# Antibody binding to ribosomal protein uL23 from the DPANN group

The antibody Fv described here covers a surface of large ribosomal subunit protein uL23, from DPANN archaea, where the protein's N-terminal stretch meets the ends of two helices. The patch mixes hydrophobic side chains, exposed backbone and charged residues. All structures and binding effects are computed rather than measured.

Target sequence: MEPYKVIKNPLSTEKAVRLMESENKLLFVVDQKAGKVEVKEAIEKLFSVKVVKVNILNDVKGRKKAYVKLSHETPAIDVATELGLM

Starting Fv: VH: EVQLVESGGGVVQPGRSLRLSCAASGFKFSLFAMHWVRQAPGKGLEWVAVILGGGTDTYYADSVKGRFTISRDNSKSTLYLQMNNLRAEDTAVYYCARDNGSLSSSDHFFGFVLDYWGQGTLVTVSS VL: QSVLTQPPSVSAAPGQKVTISCSGSSSNIGANVVSWYQQLPGTAPKLLIYDNSKRASGIPDRFSGSKSGTSATLGITGLQTGDEADYYCGTWDDSLPQAVFGGGTKLTVL

This is the structural model for those sequences.
Amino acid sequence: MEPYKVIKNPLSTEKAVRLMESENKLLFVVDQKAGKVEVKEAIEKLFSVKVVKVNILNDVKGRKKAYVKLSHETPAIDVATELGLM
Amino acid sequence: EVQLVESGGGVVQPGRSLRLSCAASGFKFSLFAMHWVRQAPGKGLEWVAVILGGGTDTYYADSVKGRFTISRDNSKSTLYLQMNNLRAEDTAVYYCARDNGSLSSSDHFFGFVLDYWGQGTLVTVSS
Amino acid sequence: QSVLTQPPSVSAAPGQKVTISCSGSSSNIGANVVSWYQQLPGTAPKLLIYDNSKRASGIPDRFSGSKSGTSATLGITGLQTGDEADYYCGTWDDSLPQAVFGGGTKLTVL
Repeated sequence: MEPYKVIKNPLSTEKAVRLMESENKLLFVVDQKAGKVEVKEAIEKLFSVKVVKVNILNDVKGRKKAYVKLSHETPAIDVATELGLM
Repeated sequence: EVQLVESGGGVVQPGRSLRLSCAASGFKFSLFAMHWVRQAPGKGLEWVAVILGGGTDTYYADSVKGRFTISRDNSKSTLYLQMNNLRAEDTAVYYCARDNGSLSSSDHFFGFVLDYWGQGTLVTVSS
Repeated sequence: QSVLTQPPSVSAAPGQKVTISCSGSSSNIGANVVSWYQQLPGTAPKLLIYDNSKRASGIPDRFSGSKSGTSATLGITGLQTGDEADYYCGTWDDSLPQAVFGGGTKLTVL
């Protein structure tokens, strides 16, 4: 699955920002057919970062969300700042 | 400040090769997809190629497939375009551009958002 | 021919409004967000509009963008002579797969 078809958009809600700061996580909306492995691979291909863990949930709107934990060597807040999400 | 500076353009004969470089500074290069876009004299923009931040995923315009290779060295913050078997129709100003498609808030992450461009390097292919 | 169709030129008087169309298909504009670029004479292009309708940093609110179906539109109000430029739409095409530009539209302010 192409990386740009797996990862739809990042989220920068208040909760998403707290997760960046407290847990070194980025939050993305992802394709409905994407699993943890596809999300990890796509993020690493898109951004050249090391992903430690991915958790996936569906939200109340039916969107599939991925919680992407980065290695501590790559602060999630710094990635978000560089991408202009904050 | 974000800067993109292309180099390596020049005059070459058809069938020869040329390698373009784009030096990036002022941002974390490895987080962004990078593109080459060209413009023949007096003509419109033509997209050439993209390489994703990880350096392994590439896409090309049909007009250059099999002849051009996009690559990057993230440790040097440098984007490359290797151009082989050059033709007269490859004559153009070649721009490098940064893609920040992650700014999209819609359902389309890969939004094709070229937010910074270099000033270009001229390639002239003539006999 | 470009995959995305734009009128070759448009013109209007200072202070007036103009729109520039960009026509595509279900695999490009119908599936993906549209961006718009301004190229002043002798310069590199710059981003005007991204995500269909969001203005890039420093772009005045008299520039606007929209998308409907497989078409996108750039709107410019309060035309100034400094708006004379070439304008390009761009998006991703899922079927190629490739990025694509329109053929460009030359705006003349008379």

Numbering runs sequentially along each chain, without an antibody numbering scheme. Each design is built from, and compared with, the working design, which is the best one so far and initially the starting Fv.

## The heavy-chain loops and their neighbors

The first design is heavy-chain L31V + L103E + F109W. Heavy-chain L31 rests on the target's F47, V79 and E82, while L103 grazes target L83 and G84. Heavy-chain F109 lies against target I7, K8, P10 and F47, with a backbone hydrogen bond to K8. The predicted effect on binding is a large reduction. No reliable pose emerges. Two hydrophobic contacts change shape while a charge arrives near a third, and any of these could be responsible.

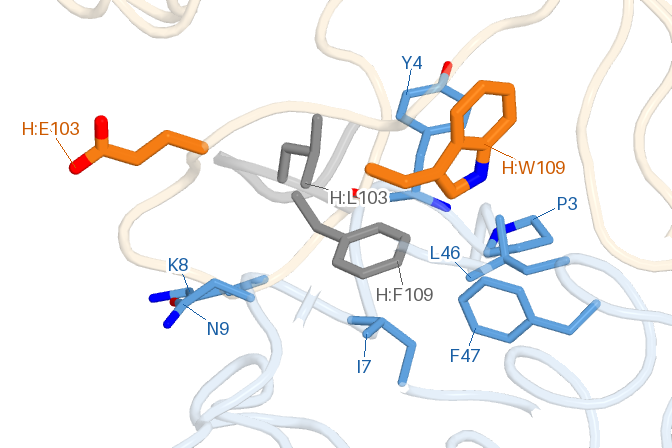
Heavy-chain F109W and L103E are overlaid on the earlier pose near target I7, K8 and F47, with old side chains gray, new ones orange and target residues blue. In every panel, a dashed line is a polar contact in that particular model; only those that persist from model to model count as bonds in the text.

Heavy-chain L52I + G54D alters CDR-H2, where L52 contacts the target's P3 and G54 makes a backbone hydrogen bond with the target's K45. Think of the pair as a large downgrade to predicted binding. The model cannot place this antibody with confidence. Branching at position 52 or a carboxylate at 54 may disturb a loop that sits close to the target's backbone.

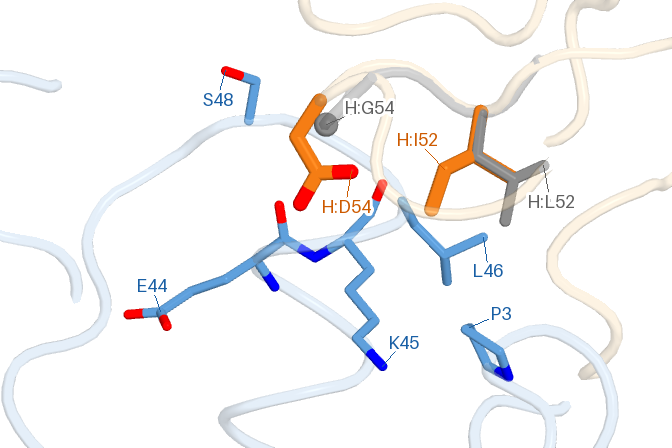
Heavy-chain G54D and L52I are overlaid on the earlier pose near target P3, E44 and K45.

Heavy-chain T56D replaces a threonine that only brushes the target's K45. As a result, much predicted affinity is lost, and the pose becomes uncertain. The contacts do not explain this, since an aspartate near a lysine looks favorable. One possibility is that the loop tolerates a second acid beside heavy-chain D57 poorly.

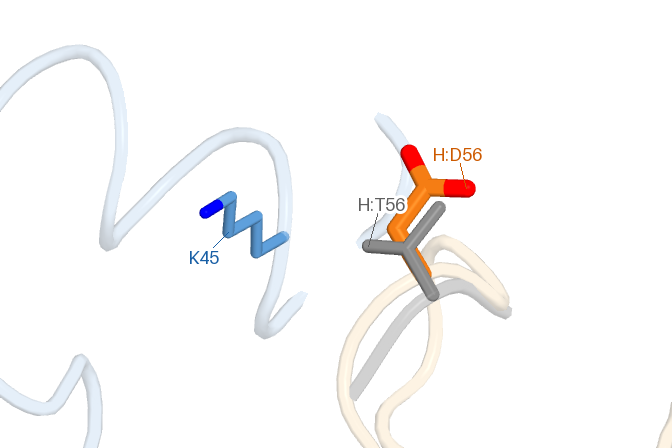
Heavy-chain T56D is shown with target K45.

Another design combines heavy-chain H108D + F109V with light-chain W92Y. Heavy-chain H108 skims the target's K8, F109 covers the patch from target I7 to F47, and light-chain W92 leans on target Y4. The computed effect, judged against the working design, is a large reduction in binding. There is no dependable structure to inspect. Shrinking two aromatic side chains plausibly costs packing, though the added charge could also matter.

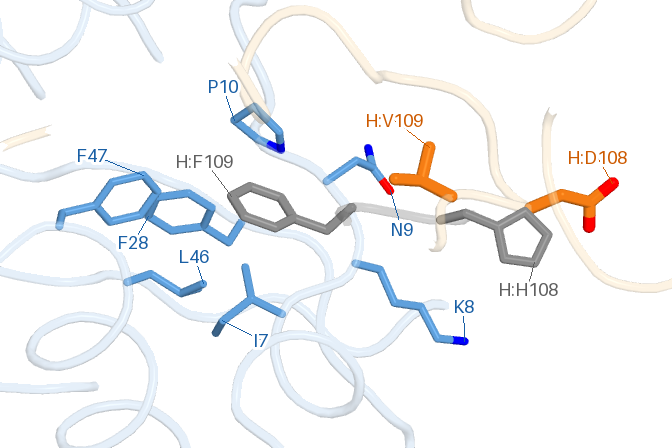
Heavy-chain F109V and H108D are overlaid on the earlier pose near target I7, K8, P10 and F47.

Heavy-chain G53D puts a side chain on a glycine whose backbone hydrogen-bonds to that of the target's L46. Think of it as a severe downgrade to modelled binding. No convincing pose remains. Glycine probably permits a close approach to the helix end, where aspartate would be crowded and would face electron-rich carbonyl oxygens.

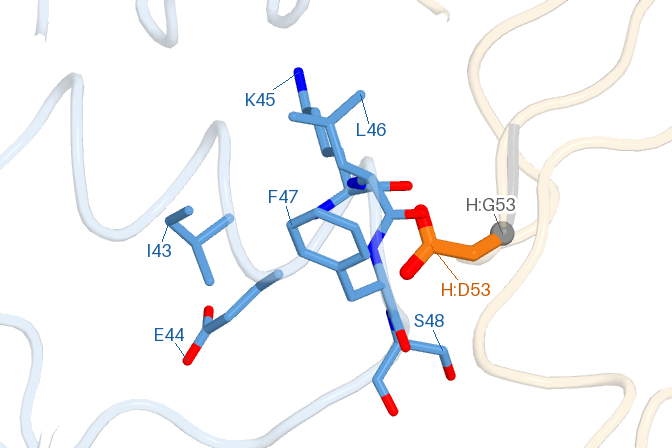
Heavy-chain G53D is overlaid on the earlier pose near target K45, L46 and F47.

## Around the target's Y4, K8 and K45

Heavy-chain D107E + F109N comes with light-chain D94I. Heavy-chain D107 lies at the fringe of target K8 and N9, F109 has its hydrophobic patch and bond to target K8, and light-chain D94 grazes target K5. Predicted affinity is neither gained nor lost, so the working design stays.

Heavy-chain E107 forms a salt bridge with target R63, N109 shifts to target Y4, and light-chain I94 remains peripheral. Heavy-chain L52 adds contacts with target Y4 and L46. Heavy-chain Y59 loses a hydrogen bond to target E2, while heavy-chain D57 escapes that residue's like charge. Gains seem to offset losses, so phenylalanine at heavy-chain 109 is not indispensable in this combination.

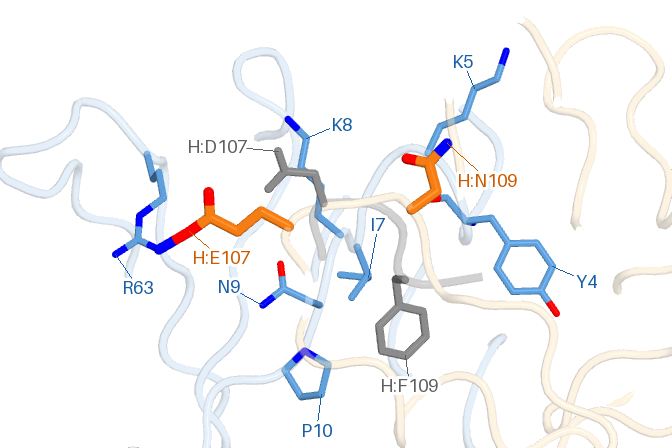
Heavy-chain F109N and D107E are shown with target Y4, K8 and R63.

Light-chain W92I changes only the tryptophan lying against the target's Y4. The effect on predicted binding is a large reduction, and the complex has no well-defined arrangement. A broad, flat ring likely supports the tyrosine in a way that compact, branched isoleucine cannot.

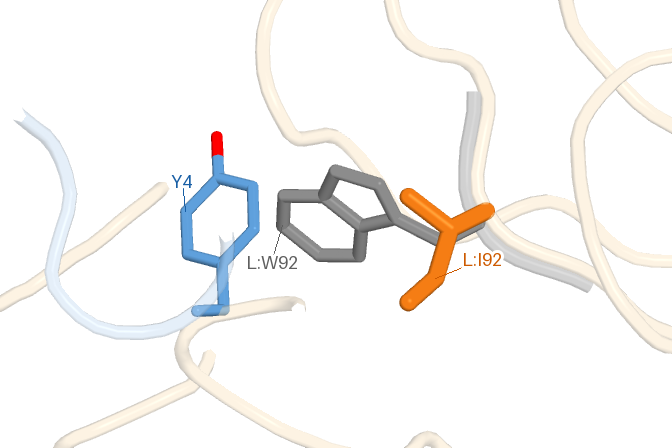
Light-chain W92I is overlaid on the earlier pose beside target Y4.

Heavy-chain G54S + D107G changes the glycine bonded to the backbone of target K45 and the aspartate at the edge of target K8 and N9. Think of this as an upgrade to predicted binding, and both replacements enter the working design.

Heavy-chain S54 keeps the backbone bond, adds another hydrogen bond to target K45's backbone, and nestles against target K45 and S48. Heavy-chain G53 now bonds to target K45 too, while G107 makes little contact. A small, neutral hydroxyl may suit this helix end better than the earlier aspartate, although neither replacement is tested alone.

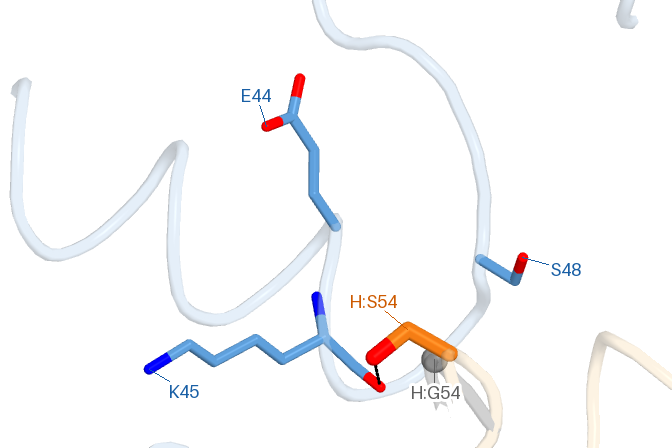
Heavy-chain G54S is shown with target E44, K45 and S48.

## CDR-H3 at the target's C-terminus

In heavy-chain S102Q + L103F, the original serine touches the target's L83 and hydrogen-bonds to its backbone, while the leucine sits on target G84. As a result of the pair, affinity is predicted to fall.

Heavy-chain Q102 reaches target F47, F103 spreads over target P10, L83 and L85, and heavy-chain F32 gains target E82. However, both heavy-chain position 102 and N100 lose their bonds to target L83's backbone. The bulkier side chains may displace the loop, at a cost the extra packing does not repay.

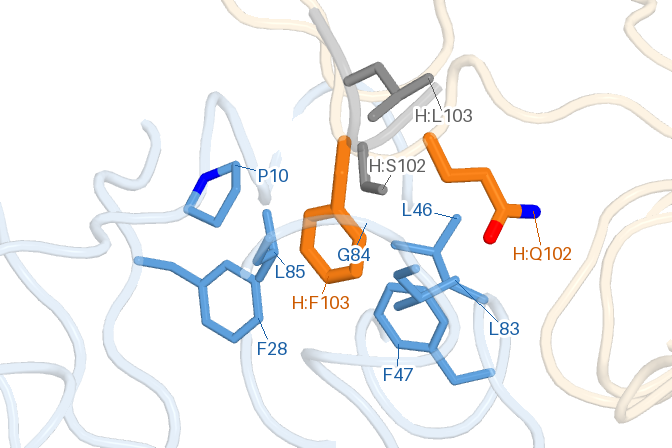
Heavy-chain L103F and S102Q are shown with target P10, F47, L83 and L85.

Heavy-chain F27I + S102G + L103F revisits those contacts with target L83 and G84 and changes a phenylalanine that hardly reaches target E82. The modelled effect on binding is a large reduction.

Heavy-chain I27 stays marginal, G102 has no stable contact, and F103 again covers target P10, L83 and L85. Heavy-chain F32 gains target E82 and light-chain D94 pairs with target K5, but heavy-chain N100 again loses its hydrogen bond. That repeated loss casts suspicion on the shared L103F without isolating it.

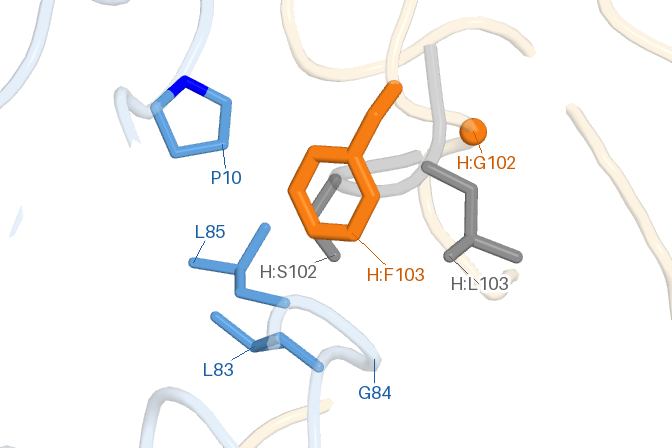
Heavy-chain L103F and S102G are shown with target P10, L83, G84 and L85.

## CDR-L1 and CDR-H1

Light-chain N32Y replaces an asparagine with no lasting contact with the target. Think of it as an upgrade to computed binding, which the working design keeps. The tyrosine only brushes target Y4 and K5, but light-chain D94 gains a salt bridge with target K5. The benefit may be indirect, with the ring helping to organize its neighbors.

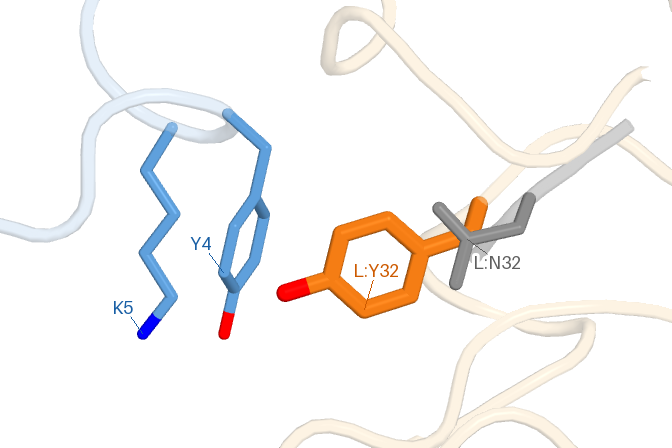
Light-chain N32Y is shown with target Y4 and K5.

Heavy-chain L31M changes the leucine that spans the target's F47, V79 and E82. As a result, predicted affinity is lost. Methionine keeps target V79 and E82 but gives up F47. Leucine's forked tip seems to bridge the two helices better than an unbranched, flexible chain.

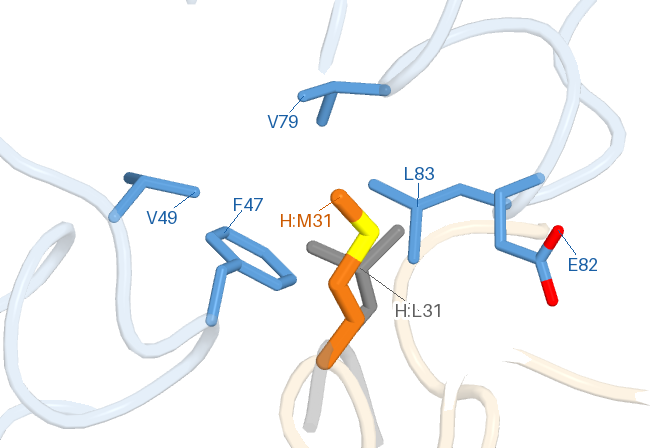
Heavy-chain L31M is shown with target F47, V79 and E82.

Heavy-chain L31I + N100E changes the same leucine, along with the asparagine bonded to target L83's backbone. Judged against the working design, the predicted effect is a large reduction in binding. Heavy-chain I31 trades target V79 for L83, and E100 touches target L83 without the hydrogen bond. Glutamate cannot donate to a carbonyl as asparagine can, so altered shape and a lost donor may both contribute.

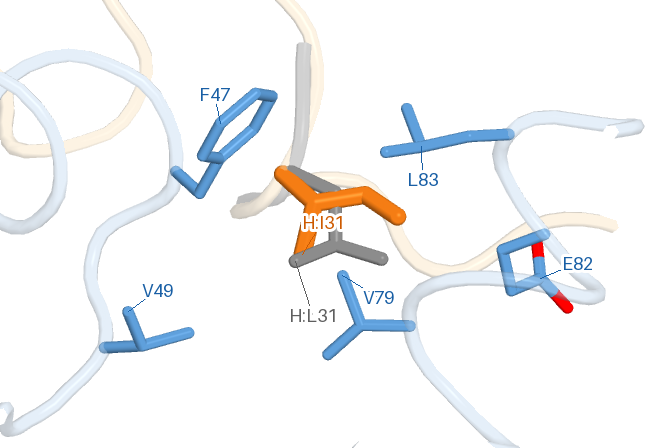
Heavy-chain L31I is shown with target F47, V79, E82 and L83.

Heavy-chain S30A + L31V + F109L again replaces the leucine on target F47, V79 and E82. Heavy-chain S30 skirts target L46, F47 and S48, and F109 at this stage only grazes target Y4, I7 and K8. Think of the set as a large downgrade to expected binding.

Heavy-chain A30 stays peripheral and L109 settles on target I7 and F47, but V31 exchanges all of leucine's partners for target L83. Valine is probably too short, which fits the other results at position 31.

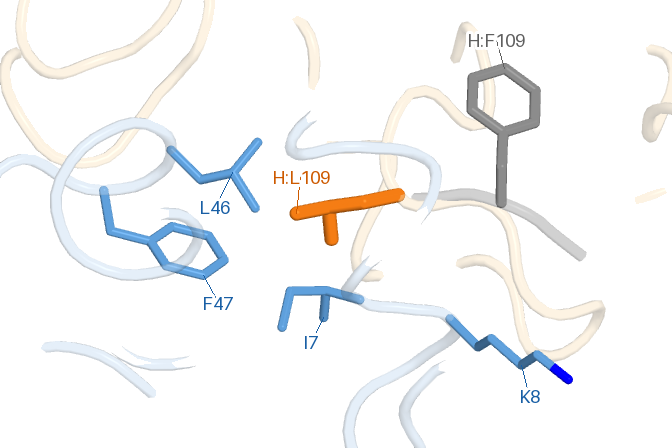
Heavy-chain F109L is shown near target I7, L46 and F47, with the old binder overlaid on the new pose.

## The charged rim and adjoining loops

Heavy-chain T56Q returns to the threonine at the margin of target K45. Predicted affinity is essentially unchanged, and the replacement is not kept. Glutamine makes similarly faint contact, while heavy-chain L52 loses target L46 and heavy-chain D57 loses its packing and salt bridge with target K45. Those contacts appear dispensable here, and position 56 seems to accept a neutral amide more readily than an acid.

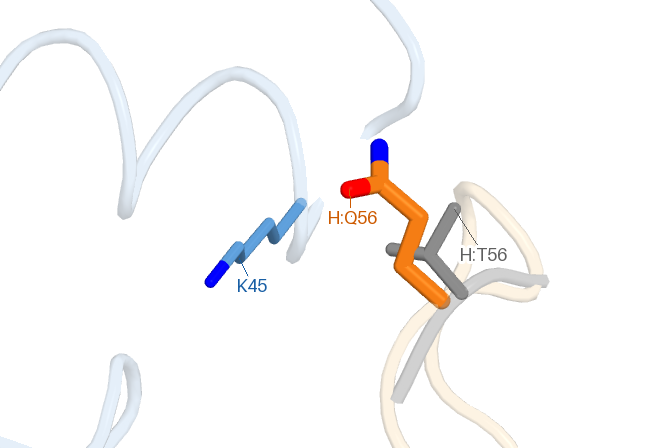
Heavy-chain T56Q is shown with target K45.

Heavy-chain D57I + L103D removes an aspartate that pairs with target K45 yet sits near the like charge of target E2. It also replaces a leucine that now just grazes target L83. The computed effect on binding is a large reduction, with no trustworthy pose. Since the salt bridge can be spared, its loss is an incomplete explanation. An acid near the target's hydrophobic C-terminal residues may be unfavorable, as in the design containing heavy-chain L103E.

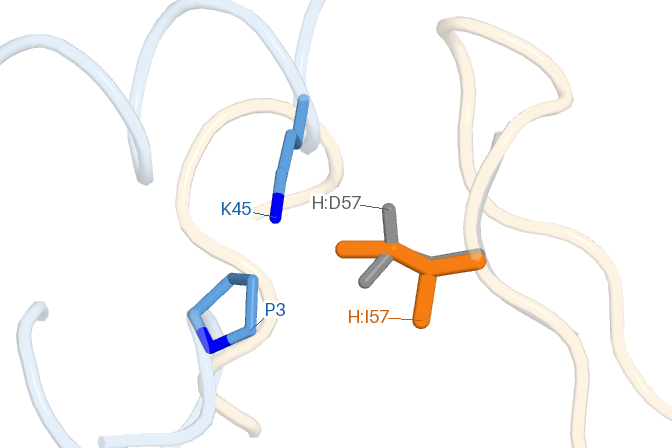
Heavy-chain D57I is overlaid on the earlier pose near target P3 and K45.

Heavy-chain S102A + S105T is joined by light-chain P97K. Heavy-chain S102 touches and hydrogen-bonds to target L83, S105 skims target N9, and light-chain P97 brushes target Y4. Think of the combination as an upgrade to predicted binding, and all three are carried forward.

Heavy-chain A102 still rests on target L83 without the hydrogen bond, T105 remains marginal, and light-chain K97 forms a salt bridge with target E2. The new charge pair is a plausible source of the gain, though it is not isolated. Serine's hydroxyl at heavy-chain 102 appears optional.

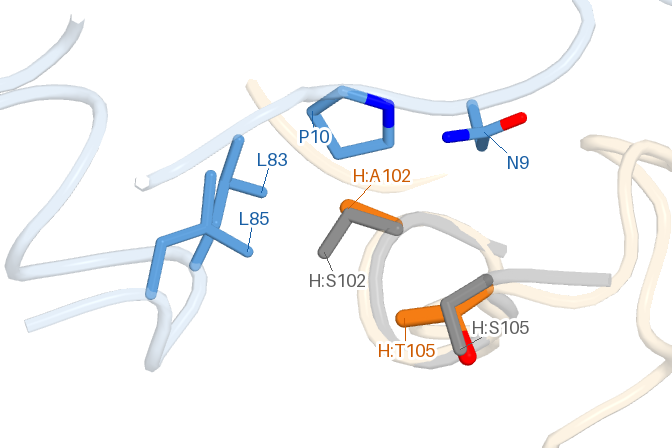
Heavy-chain S102A and S105T are shown with target N9, L83 and L85.

Heavy-chain Y59R + F109D replaces two aromatics. Heavy-chain Y59 lies on target E2 and Y4, while F109 now contacts target I7, L46 and F47 and bonds to K8's backbone. As a result of the pair, much modelled affinity is lost.

Heavy-chain R59 pairs with target E2, but light-chain K97 loses that partner, and heavy-chain D109 scarcely reaches target I7 and K8. Light-chain W92 loses a hydrogen bond to target Y4, and heavy-chain L103 leaves target G84. New packing by heavy-chain L52 and F110 does not compensate. The design probably just swaps one salt bridge for another while uncovering a hydrophobic patch.

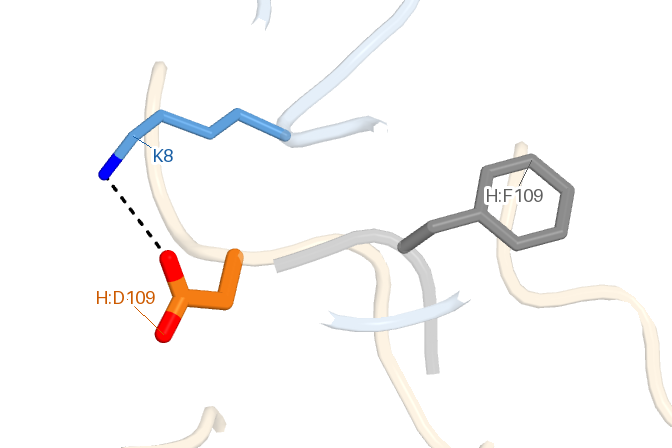
Heavy-chain F109D is shown near target K8, with the old binder overlaid on the new pose.

## The whole interface

The best design carries heavy-chain G54S + S102A + S105T + D107G and light-chain N32Y + P97K. Its interface is modelled with confidence, and it is predicted to bind far better than the starting Fv.

Final Fv: VH: EVQLVESGGGVVQPGRSLRLSCAASGFKFSLFAMHWVRQAPGKGLEWVAVILGSGTDTYYADSVKGRFTISRDNSKSTLYLQMNNLRAEDTAVYYCARDNGALSTSGHFFGFVLDYWGQGTLVTVSS VL: QSVLTQPPSVSAAPGQKVTISCSGSSSNIGAYVVSWYQQLPGTAPKLLIYDNSKRASGIPDRFSGSKSGTSATLGITGLQTGDEADYYCGTWDDSLKQAVFGGGTKLTVL

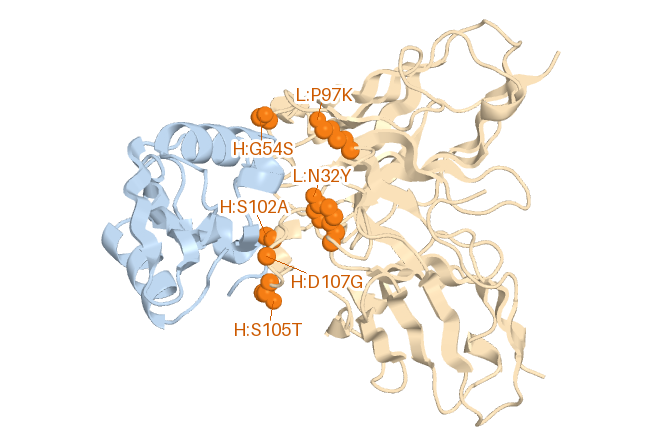
The final complex has the target in pale blue, the binder in pale orange and the side chains that differ from the start as orange spheres.

The predictions favor well-fitted hydrophobic contacts: leucine at heavy-chain 31 across target F47 and V79, and tryptophan at light-chain 92 against target Y4. Heavy-chain F109 covers target I7, L46 and F47 in the best design, though the case for it is less firm.

At the backbone of target K45 and L46, the predictions favor glycine at heavy-chain 53 and a small hydrogen-bonding residue, serine, at 54. At target L83, they favor the donor N100, a small side chain such as alanine at 102, and leucine at 103, all on the heavy chain. Along the rim, they favor light-chain Y32 and complementary charges, with light-chain D94 facing target K5 and light-chain K97 facing target E2.

The clearest things to avoid are aspartate at heavy-chain 53 or 56, methionine at heavy-chain 31 and isoleucine at light-chain 92. Combined replacements also caution against acids at heavy-chain 54, 100, 103 or 109, and against extra bulk that costs the hydrogen bond from heavy-chain N100 to the target's L83.